Editing a nanobody against a bacterial gamma-butyrobetaine hydroxylase-like domain

An exposed stretch of β-strand poses a mixed chemical problem. Its backbone offers hydrogen bonds, its nonpolar side chains offer surface to bury, and its charged side chains need either water or a partner. Such a site was addressed here on a bacterial gamma-butyrobetaine hydroxylase-like N-terminal domain-containing protein, whose sequence as shown may be a single domain. All structures and effects below were predicted, and none rests on a binding measurement.

Target sequence: MDPTPVEIRRVEDRELHITWTDGHQSILPNKYLRAHCACAMCVNELTGERVLNPRSIPEDVRAVEISLVGRYAVQIRWSDGHSTGIYPFERLRALCPCDACQKR

Starting nanobody: QVQLVESGGGLVQAGGSLRLSCAASGRSISNYNMAWFRQAPGKEREFVAAVDIGGRTYYADSVKGRFTISRDNAKNTVFLQMNSLKPEDTAVYYCAAAEGLGGAIIYFSDGYWGQGTQVTVSS

This is the structural model for those sequences.
Amino acid sequence: MDPTPVEIRRVEDRELHITWTDGHQSILPNKYLRAHCACAMCVNELTGERVLNPRSIPEDVRAVEISLVGRYAVQIRWSDGHSTGIYPFERLRALCPCDACQKR
Amino acid sequence: QVQLVESGGGLVQAGGSLRLSCAASGRSISNYNMAWFRQAPGKEREFVAAVDIGGRTYYADSVKGRFTISRDNAKNTVFLQMNSLKPEDTAVYYCAAAEGLGGAIIYFSDGYWGQGTQVTVSS
């Protein structure tokens, strides 16, 4: 039912390209994706308030390592030292900035 | 270590059919998610179809209803039946194998890839 990733590529140290089981391709800029980390270091879990200052993220931040977490998420270790970011597949698809995904 | 060799490509008229084969060696494919990708000149590689360890199939929207992926674990071979071919299907087709955690998760970025077979569909 829900698409899942079939390929995740790091492109030009600037963005990730995710190809999904429905054939869709998401292009996710590194800084954008890093800024949307939902871990406890980036978001207050009790209030939902974002703790992370997005201006503190380096413009040249890149994904150093990408790992699968079970059957439902990826974990990304970022070049700024942040490694607690877990992105469920559903969230990654929801974050896709293309017109089709944003119109839903 | 898994080695993958694609075959069955060629030149075909639009509306025609081709059957691609991917012969695997080194290890049994029964423990691998298997997929076909394709790449046309000047374009990024795109997903075509996959079959996971449990036999569930997945298709890109552009090929649904026209292409069928299947696996024969006893022959260590994966197939792609391509019907109603269009000029837009022209590409090098690659077979890929990935160790999966099972289920619907399919991740081929660090998998094994064949060298590809050319499919050319003329109008």

Residues are numbered sequentially along each chain, without an antibody numbering scheme. In the starting model, the binder's framework residues Phe37 and Phe47 lay against target Val6, while its Glu44 and Arg45 formed salt bridges with target Arg9 and Glu7. The binder's third complementarity-determining loop, CDR3, met target Val6, Ile8, Leu68, Arg71 and Phe89. Each variant was made from the best design so far, called the template, and replaced it only if predicted to be better. All edits were in the binder, and in CDR3 unless noted.

(1) G102Y/I106Y replaced a glycine that grazed target Arg71 and an isoleucine that rested on target Val6. The variant was predicted to be detrimental to binding and was set aside. It could not be placed reliably on the target. The aromatic rings may have crowded the interface, or the loop may have needed the glycine's flexibility, but the two edits could not be judged separately.

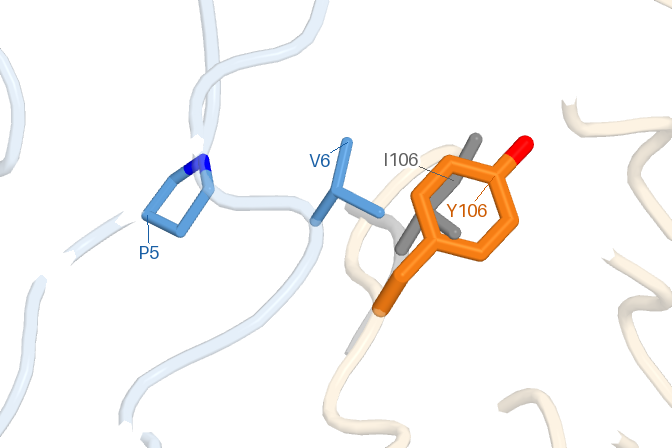
I106Y is shown with target Pro5 and Val6, with the old side chain in gray, the new one in orange and target residues in blue. Dashes in these pictures mark polar contacts in a single prediction; the description keeps to bonds found in a majority of the models.

(2) L101Y/S109F changed a leucine in slight contact with target Arg71 and a serine hydrogen-bonded to the backbone of target Ile8. The computed call on binding was a loss. No dependable pose emerged. Phenylalanine has no hydroxyl to maintain the serine's bond, which offered one explanation, although the tyrosine could also have contributed.

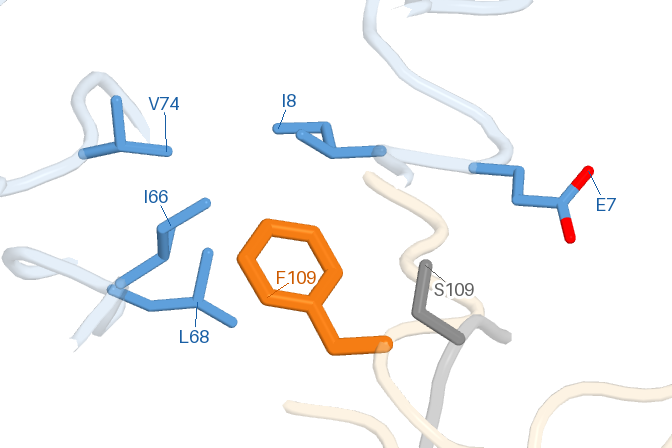
S109F is shown with target Glu7, Ile8, Ile66, Leu68 and Val74.

(3) I105G/Y107F altered an isoleucine lying against target Arg71 and Phe89 and a tyrosine lying against target Ile8 and Leu68. The prediction was a regression from the template. The arrangement of the complex became uncertain. The variant had given up both a branched side chain and a phenolic hydroxyl, and neither loss could be singled out as the cause.

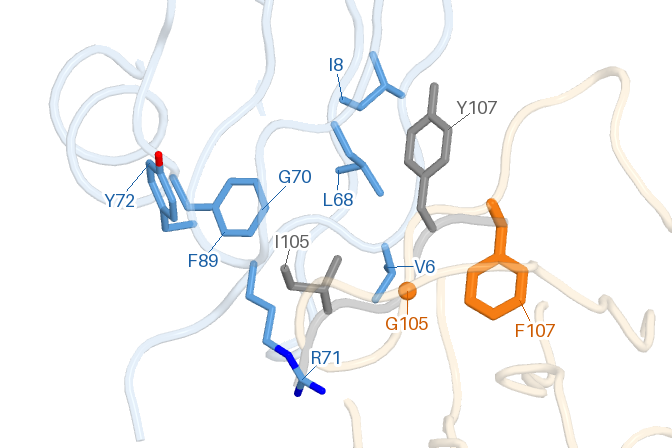
I105G/Y107F is shown with target Val6, Ile8, Leu68, Arg71 and Phe89.

(4) G102D/S109F placed an acid where glycine had brushed target Arg71, and again removed the serine that bonded to the target Ile8 backbone. These edits made predicted binding weaker, and no reliable pose was found. Two different pairs containing Phe109 had now fared poorly, suggesting that a large ring was unwelcome there, though it was never tested alone.

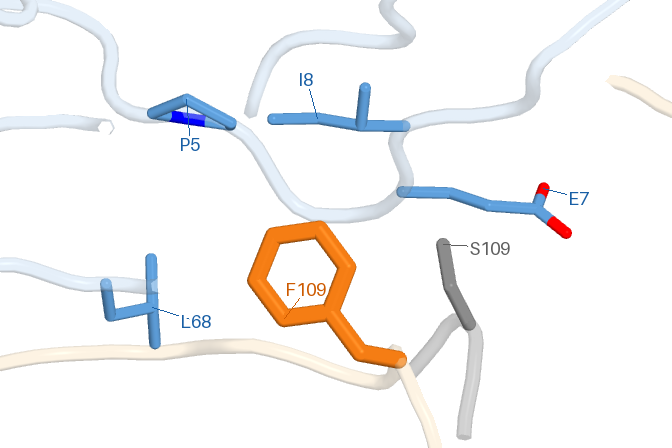
S109F is shown with target Pro5, Glu7, Ile8 and Leu68.

(5) F108V shortened a residue that both lay against target Val6 and shared a backbone hydrogen bond with it. In the model, the edit appeared to leave the binder worse at binding, with no well-defined pose. Valine retains the same backbone groups, so the likely deficit was the ring, whose broad nonpolar surface may have held the loop in position.

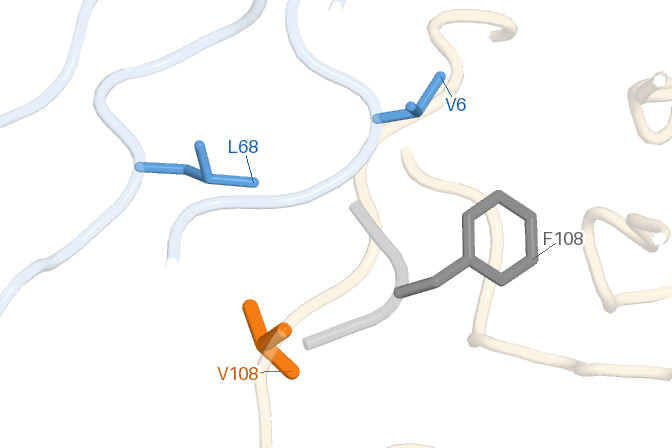
F108V is shown on the template's pose with target Val6 and Leu68.

(6) L101M exchanged the leucine at the fringe of target Arg71 for an unbranched residue of similar size. The predicted effect was inconsequential, and the template was retained. Methionine made the same marginal contact, as might be expected of a conservative replacement at the rim of an interface.

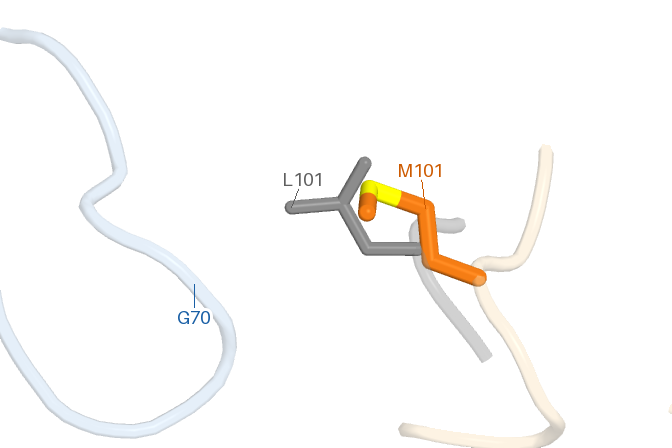
L101M is shown with target Gly70.

(7) G103E/A104L enlarged a glycine that just reached target Arg71 and an alanine with no persistent target contact. The modelled result was a loss of binding strength. Without a trustworthy pose, there was no evidence that the new glutamate paired with the arginine. The edits may have disturbed the loop's shape, but the contacts did not establish a cause.

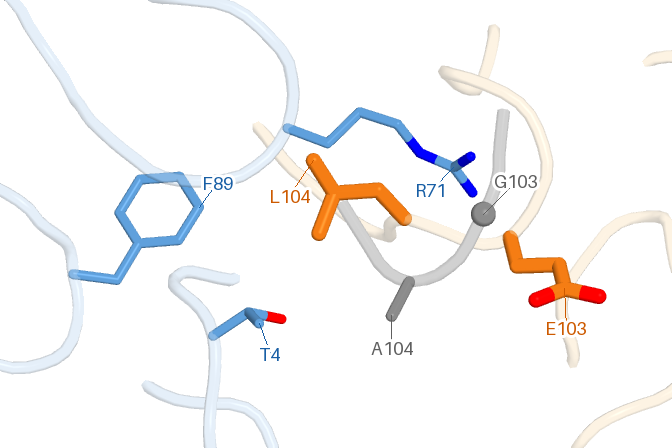
G103E/A104L is shown with target Thr4, Arg71 and Phe89.

(8) G102R/I106V changed the glycine bordering target Arg71 and trimmed the isoleucine on target Val6. Predicted binding showed essentially no change from the template, so neither edit was carried forward. The pose nevertheless shifted. Arg102 only skimmed target Arg71, but Val106 settled against target Pro5, Ile8 and Leu68. Binder Tyr107 gained a backbone hydrogen bond with target Ile8, and binder Phe108 reached target Ile8 and Ile66. Meanwhile, binder Phe47 and Tyr58 left target Thr21, and binder Asp61 lost its backbone bond to target Asp22. The gains and losses apparently balanced.

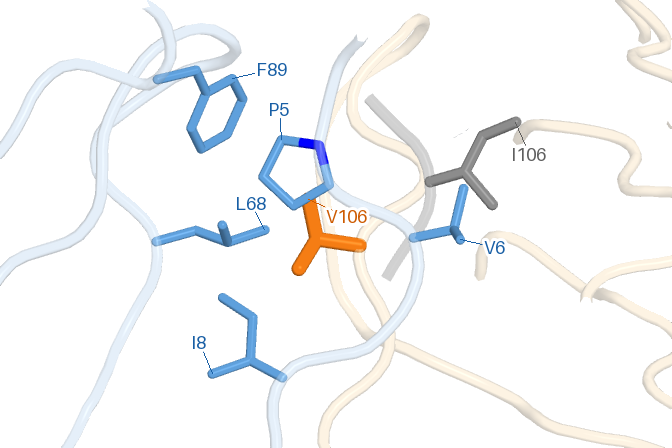
I106V is shown with target Pro5, Val6, Ile8, Leu68 and Phe89.

(9) I106K put a charged residue in place of the isoleucine contacting target Val6. The edit made computed binding weaker and left the pose unresolved. Because it was made alone, it gave direct evidence about this position. Lysine's ammonium group is costly to remove from water, and the nonpolar surroundings probably offered it no compensation.

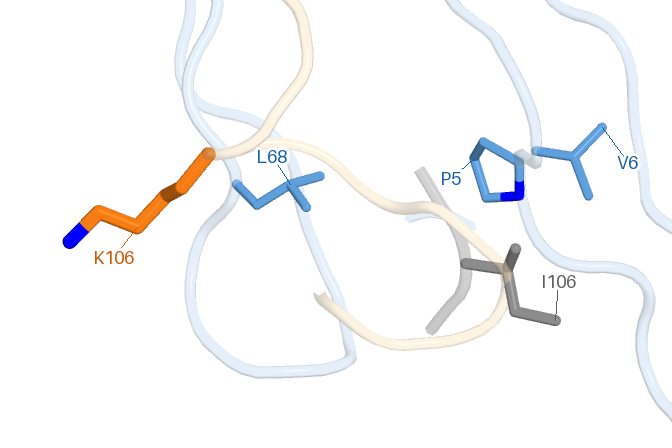
I106K is shown on the template's pose with target Pro5, Val6 and Leu68.

(10) G103S added a small polar side chain to the glycine that lightly touched target Arg71. In the model, the binder appeared better at binding, and this variant became the template. Ser103 itself made no lasting target contact. Instead, binder Ile106 gained contact with target Thr21, and binder Tyr107 with target Val6 and Glu7. Binder Glu44 lost its hydrogen bond to target Gln25, and binder Phe108 no longer rested on target Val6. The benefit was probably indirect, with serine restricting the loop's conformations while adding little bulk.

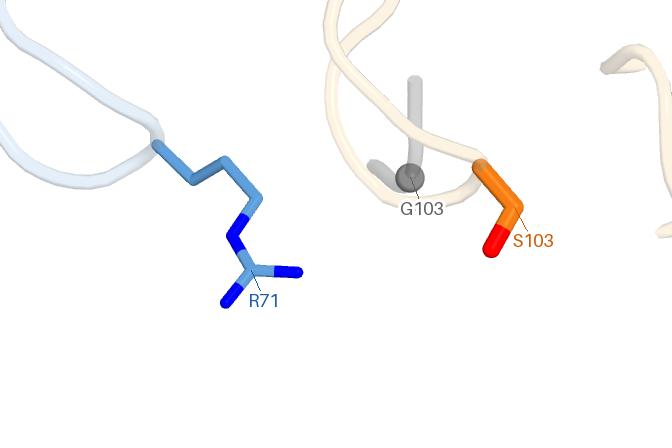
G103S is shown with target Arg71.

(11) R56M/L101Q replaced a CDR2 arginine lying against target Met1 and the leucine now grazing target Leu68 and Arg71. The predicted effect was strongly detrimental, and the Ser103 template was kept. The variant had no credible pose. One edit removed a charge and the other made a nonpolar position polar, but such peripheral contacts did not explain so large a decline.

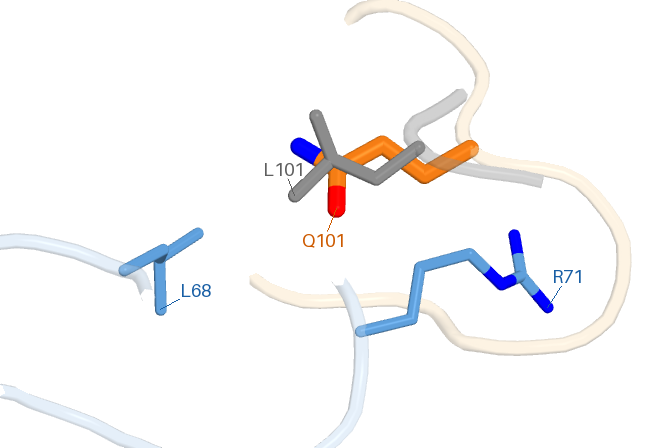
L101Q is shown with target Leu68 and Arg71.

(12) R56E/I106P reversed the charge of the CDR2 residue beside target Met1 and replaced the isoleucine touching target Val6 and Thr21. The computed call was a large loss, with no settled placement on the target. Proline constrains the backbone and lacks an amide hydrogen, so it may have distorted the loop. However, both variants lacking Arg56 had fared badly, and the charge reversal could also have been responsible.

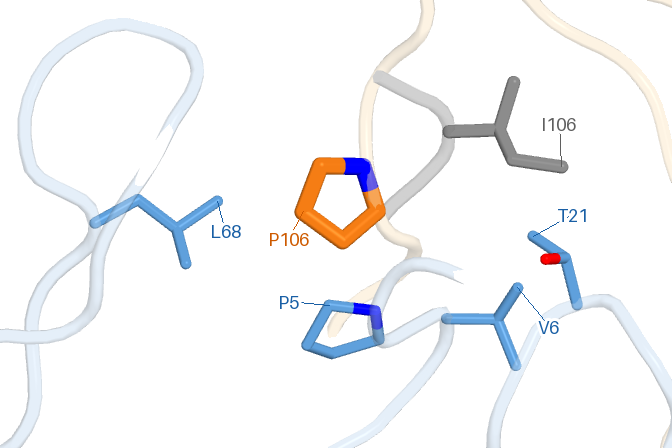
I106P is shown on the template's pose with target Pro5, Val6, Thr21 and Leu68.

(13) I105G/S109D removed the side chain contacting target Arg71 and Phe89 and put an acid in place of the serine bonded to the target Ile8 backbone. The prediction was an improvement on the template, and both edits were carried forward. The pose shifted, leaving Gly105 in faint contact with target Pro5 and Val6. Asp109 formed a backbone hydrogen bond with target Ile8 and lay along target Arg9 and Arg10, making both a salt bridge with Arg10 and a hydrogen bond to its backbone. Binder Ile106 gained target Pro5 and Ile8 as neighbors, while binder Phe47 and Asp61 withdrew from target Thr21 and Asp22, respectively. That withdrawal cost a backbone bond but separated two negative charges. A short acid plausibly suited this basic stretch, and glycine may have eased the rearrangement, though neither edit was isolated.

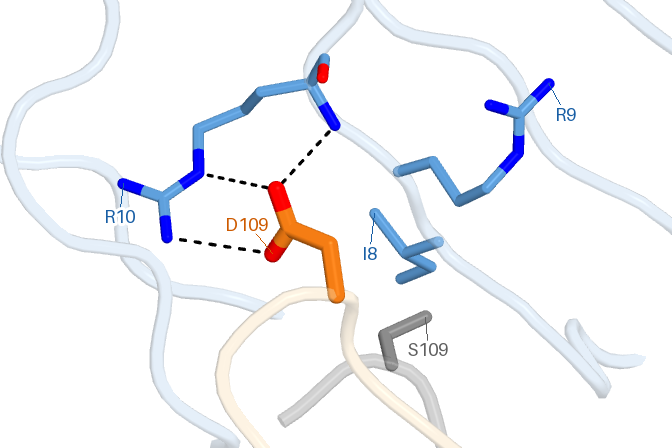
S109D is shown with target Ile8, Arg9 and Arg10, with the previous binder laid onto the new pose.

(14) F108L/D109Y changed the phenylalanine now seated against target Ile8, Ile66 and Leu68 and the aspartate paired with target Arg10. The edits made predicted binding much weaker, and no convincing pose remained. Leucine offered less nonpolar surface, and tyrosine could not form the salt bridge. Either might have mattered, since a smaller residue at 108 and an aromatic one at 109 had each accompanied earlier losses.

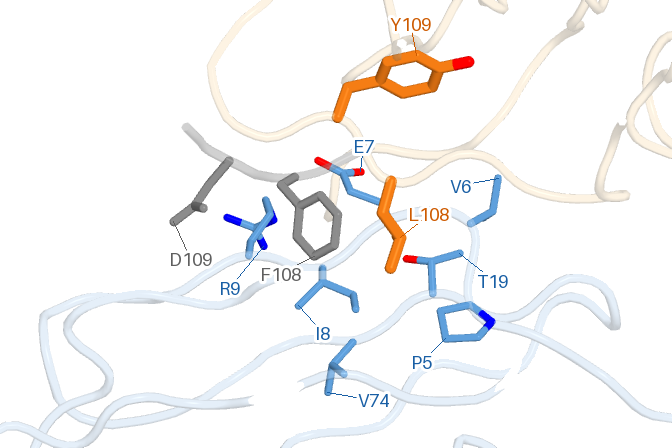
F108L/D109Y is shown on the template's pose with target residues including Val6, Glu7, Ile8 and Arg9.

(15) Y107N replaced a tyrosine that covered target Val6 and shared backbone hydrogen bonds with target Val6 and Ile8. In the model, the binder appeared far worse at binding, and its position became indeterminate. Asparagine could in principle make the same backbone bonds, but it buries less surface and favors β-strand geometry less. The tyrosine side chain therefore probably supported the pairing of the two backbones.

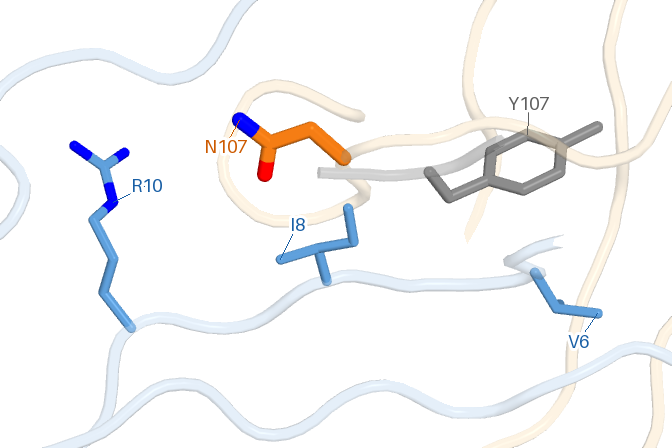
Y107N is shown with target Val6, Ile8 and Arg10.

(16) A104Q/I106V changed an alanine without a stable target contact and an isoleucine resting on target Pro5, Ile8 and Phe89. The variant was predicted to be beneficial and became the template. Gln104 lightly touched target Val6 and Thr21. Val106 kept target Pro5 and Ile8 but exchanged Phe89 for Leu68, and binder Phe108 added contact with target Ser67. Valine may have fitted this patch more neatly while staying nonpolar and β-branched. It had also appeared in the neutral eighth variant, however, so any benefit may have depended on Gln104 or on the altered template.

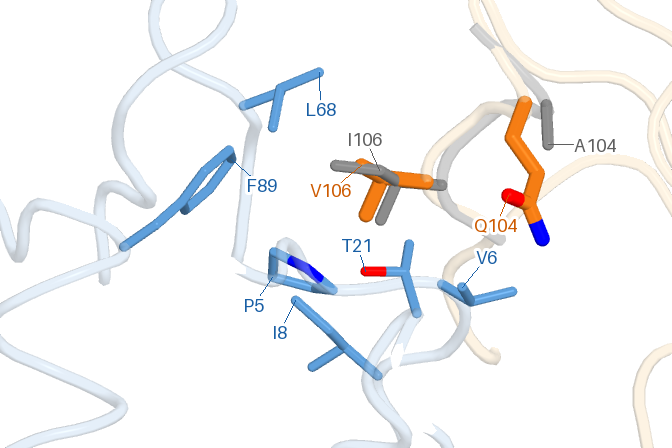
A104Q/I106V is shown with target Pro5, Val6, Ile8, Thr21, Leu68 and Phe89.

The best design overall carried G103S/A104Q/I105G/I106V/S109D. It was predicted to bind far better than the starting nanobody, although its modelled interface was only moderately certain.

Final nanobody: QVQLVESGGGLVQAGGSLRLSCAASGRSISNYNMAWFRQAPGKEREFVAAVDIGGRTYYADSVKGRFTISRDNAKNTVFLQMNSLKPEDTAVYYCAAAEGLGSQGVYFDDGYWGQGTQVTVSS

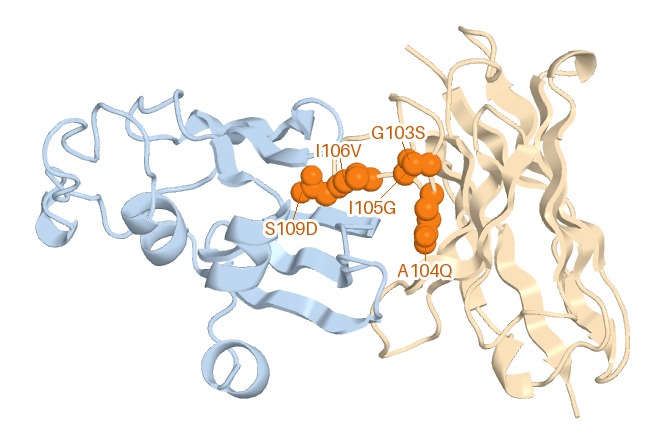
The final complex is shown with the target in pale blue, the binder in pale orange and the side chains that differ from the start as orange spheres.

The predictions favored a CDR3 that paired with the target's strand, with binder positions 106 to 109 at the center of the interface. Position 106 suited a compact, branched, nonpolar residue against target Pro5, Ile8 and Leu68. Position 107 suited tyrosine, with its backbone bonded to target Val6 and Ile8, and position 108 suited phenylalanine against target Ile8, Ile66 and Leu68. Aspartate at 109 joined binder Asp110 in pairing with target Arg10. The unedited framework complemented the same strand, with binder Phe37 and Phe47 on target Val6, binder Glu44 opposite target Arg9, and binder Arg45 opposite target Glu7. Away from this core, serine was favored at binder position 103, and leucine or methionine was acceptable at 101.

The clearest changes to avoid in the binder were lysine at 106, asparagine at 107 and valine at 108, each predicted to weaken binding on its own. Paired edits argued more tentatively against tyrosine or proline at 106, aromatic residues at 109 and replacement of Arg56. Overall, the models favored a binder that satisfied the strand's backbone, covered its nonpolar patch and met its charges with opposite ones.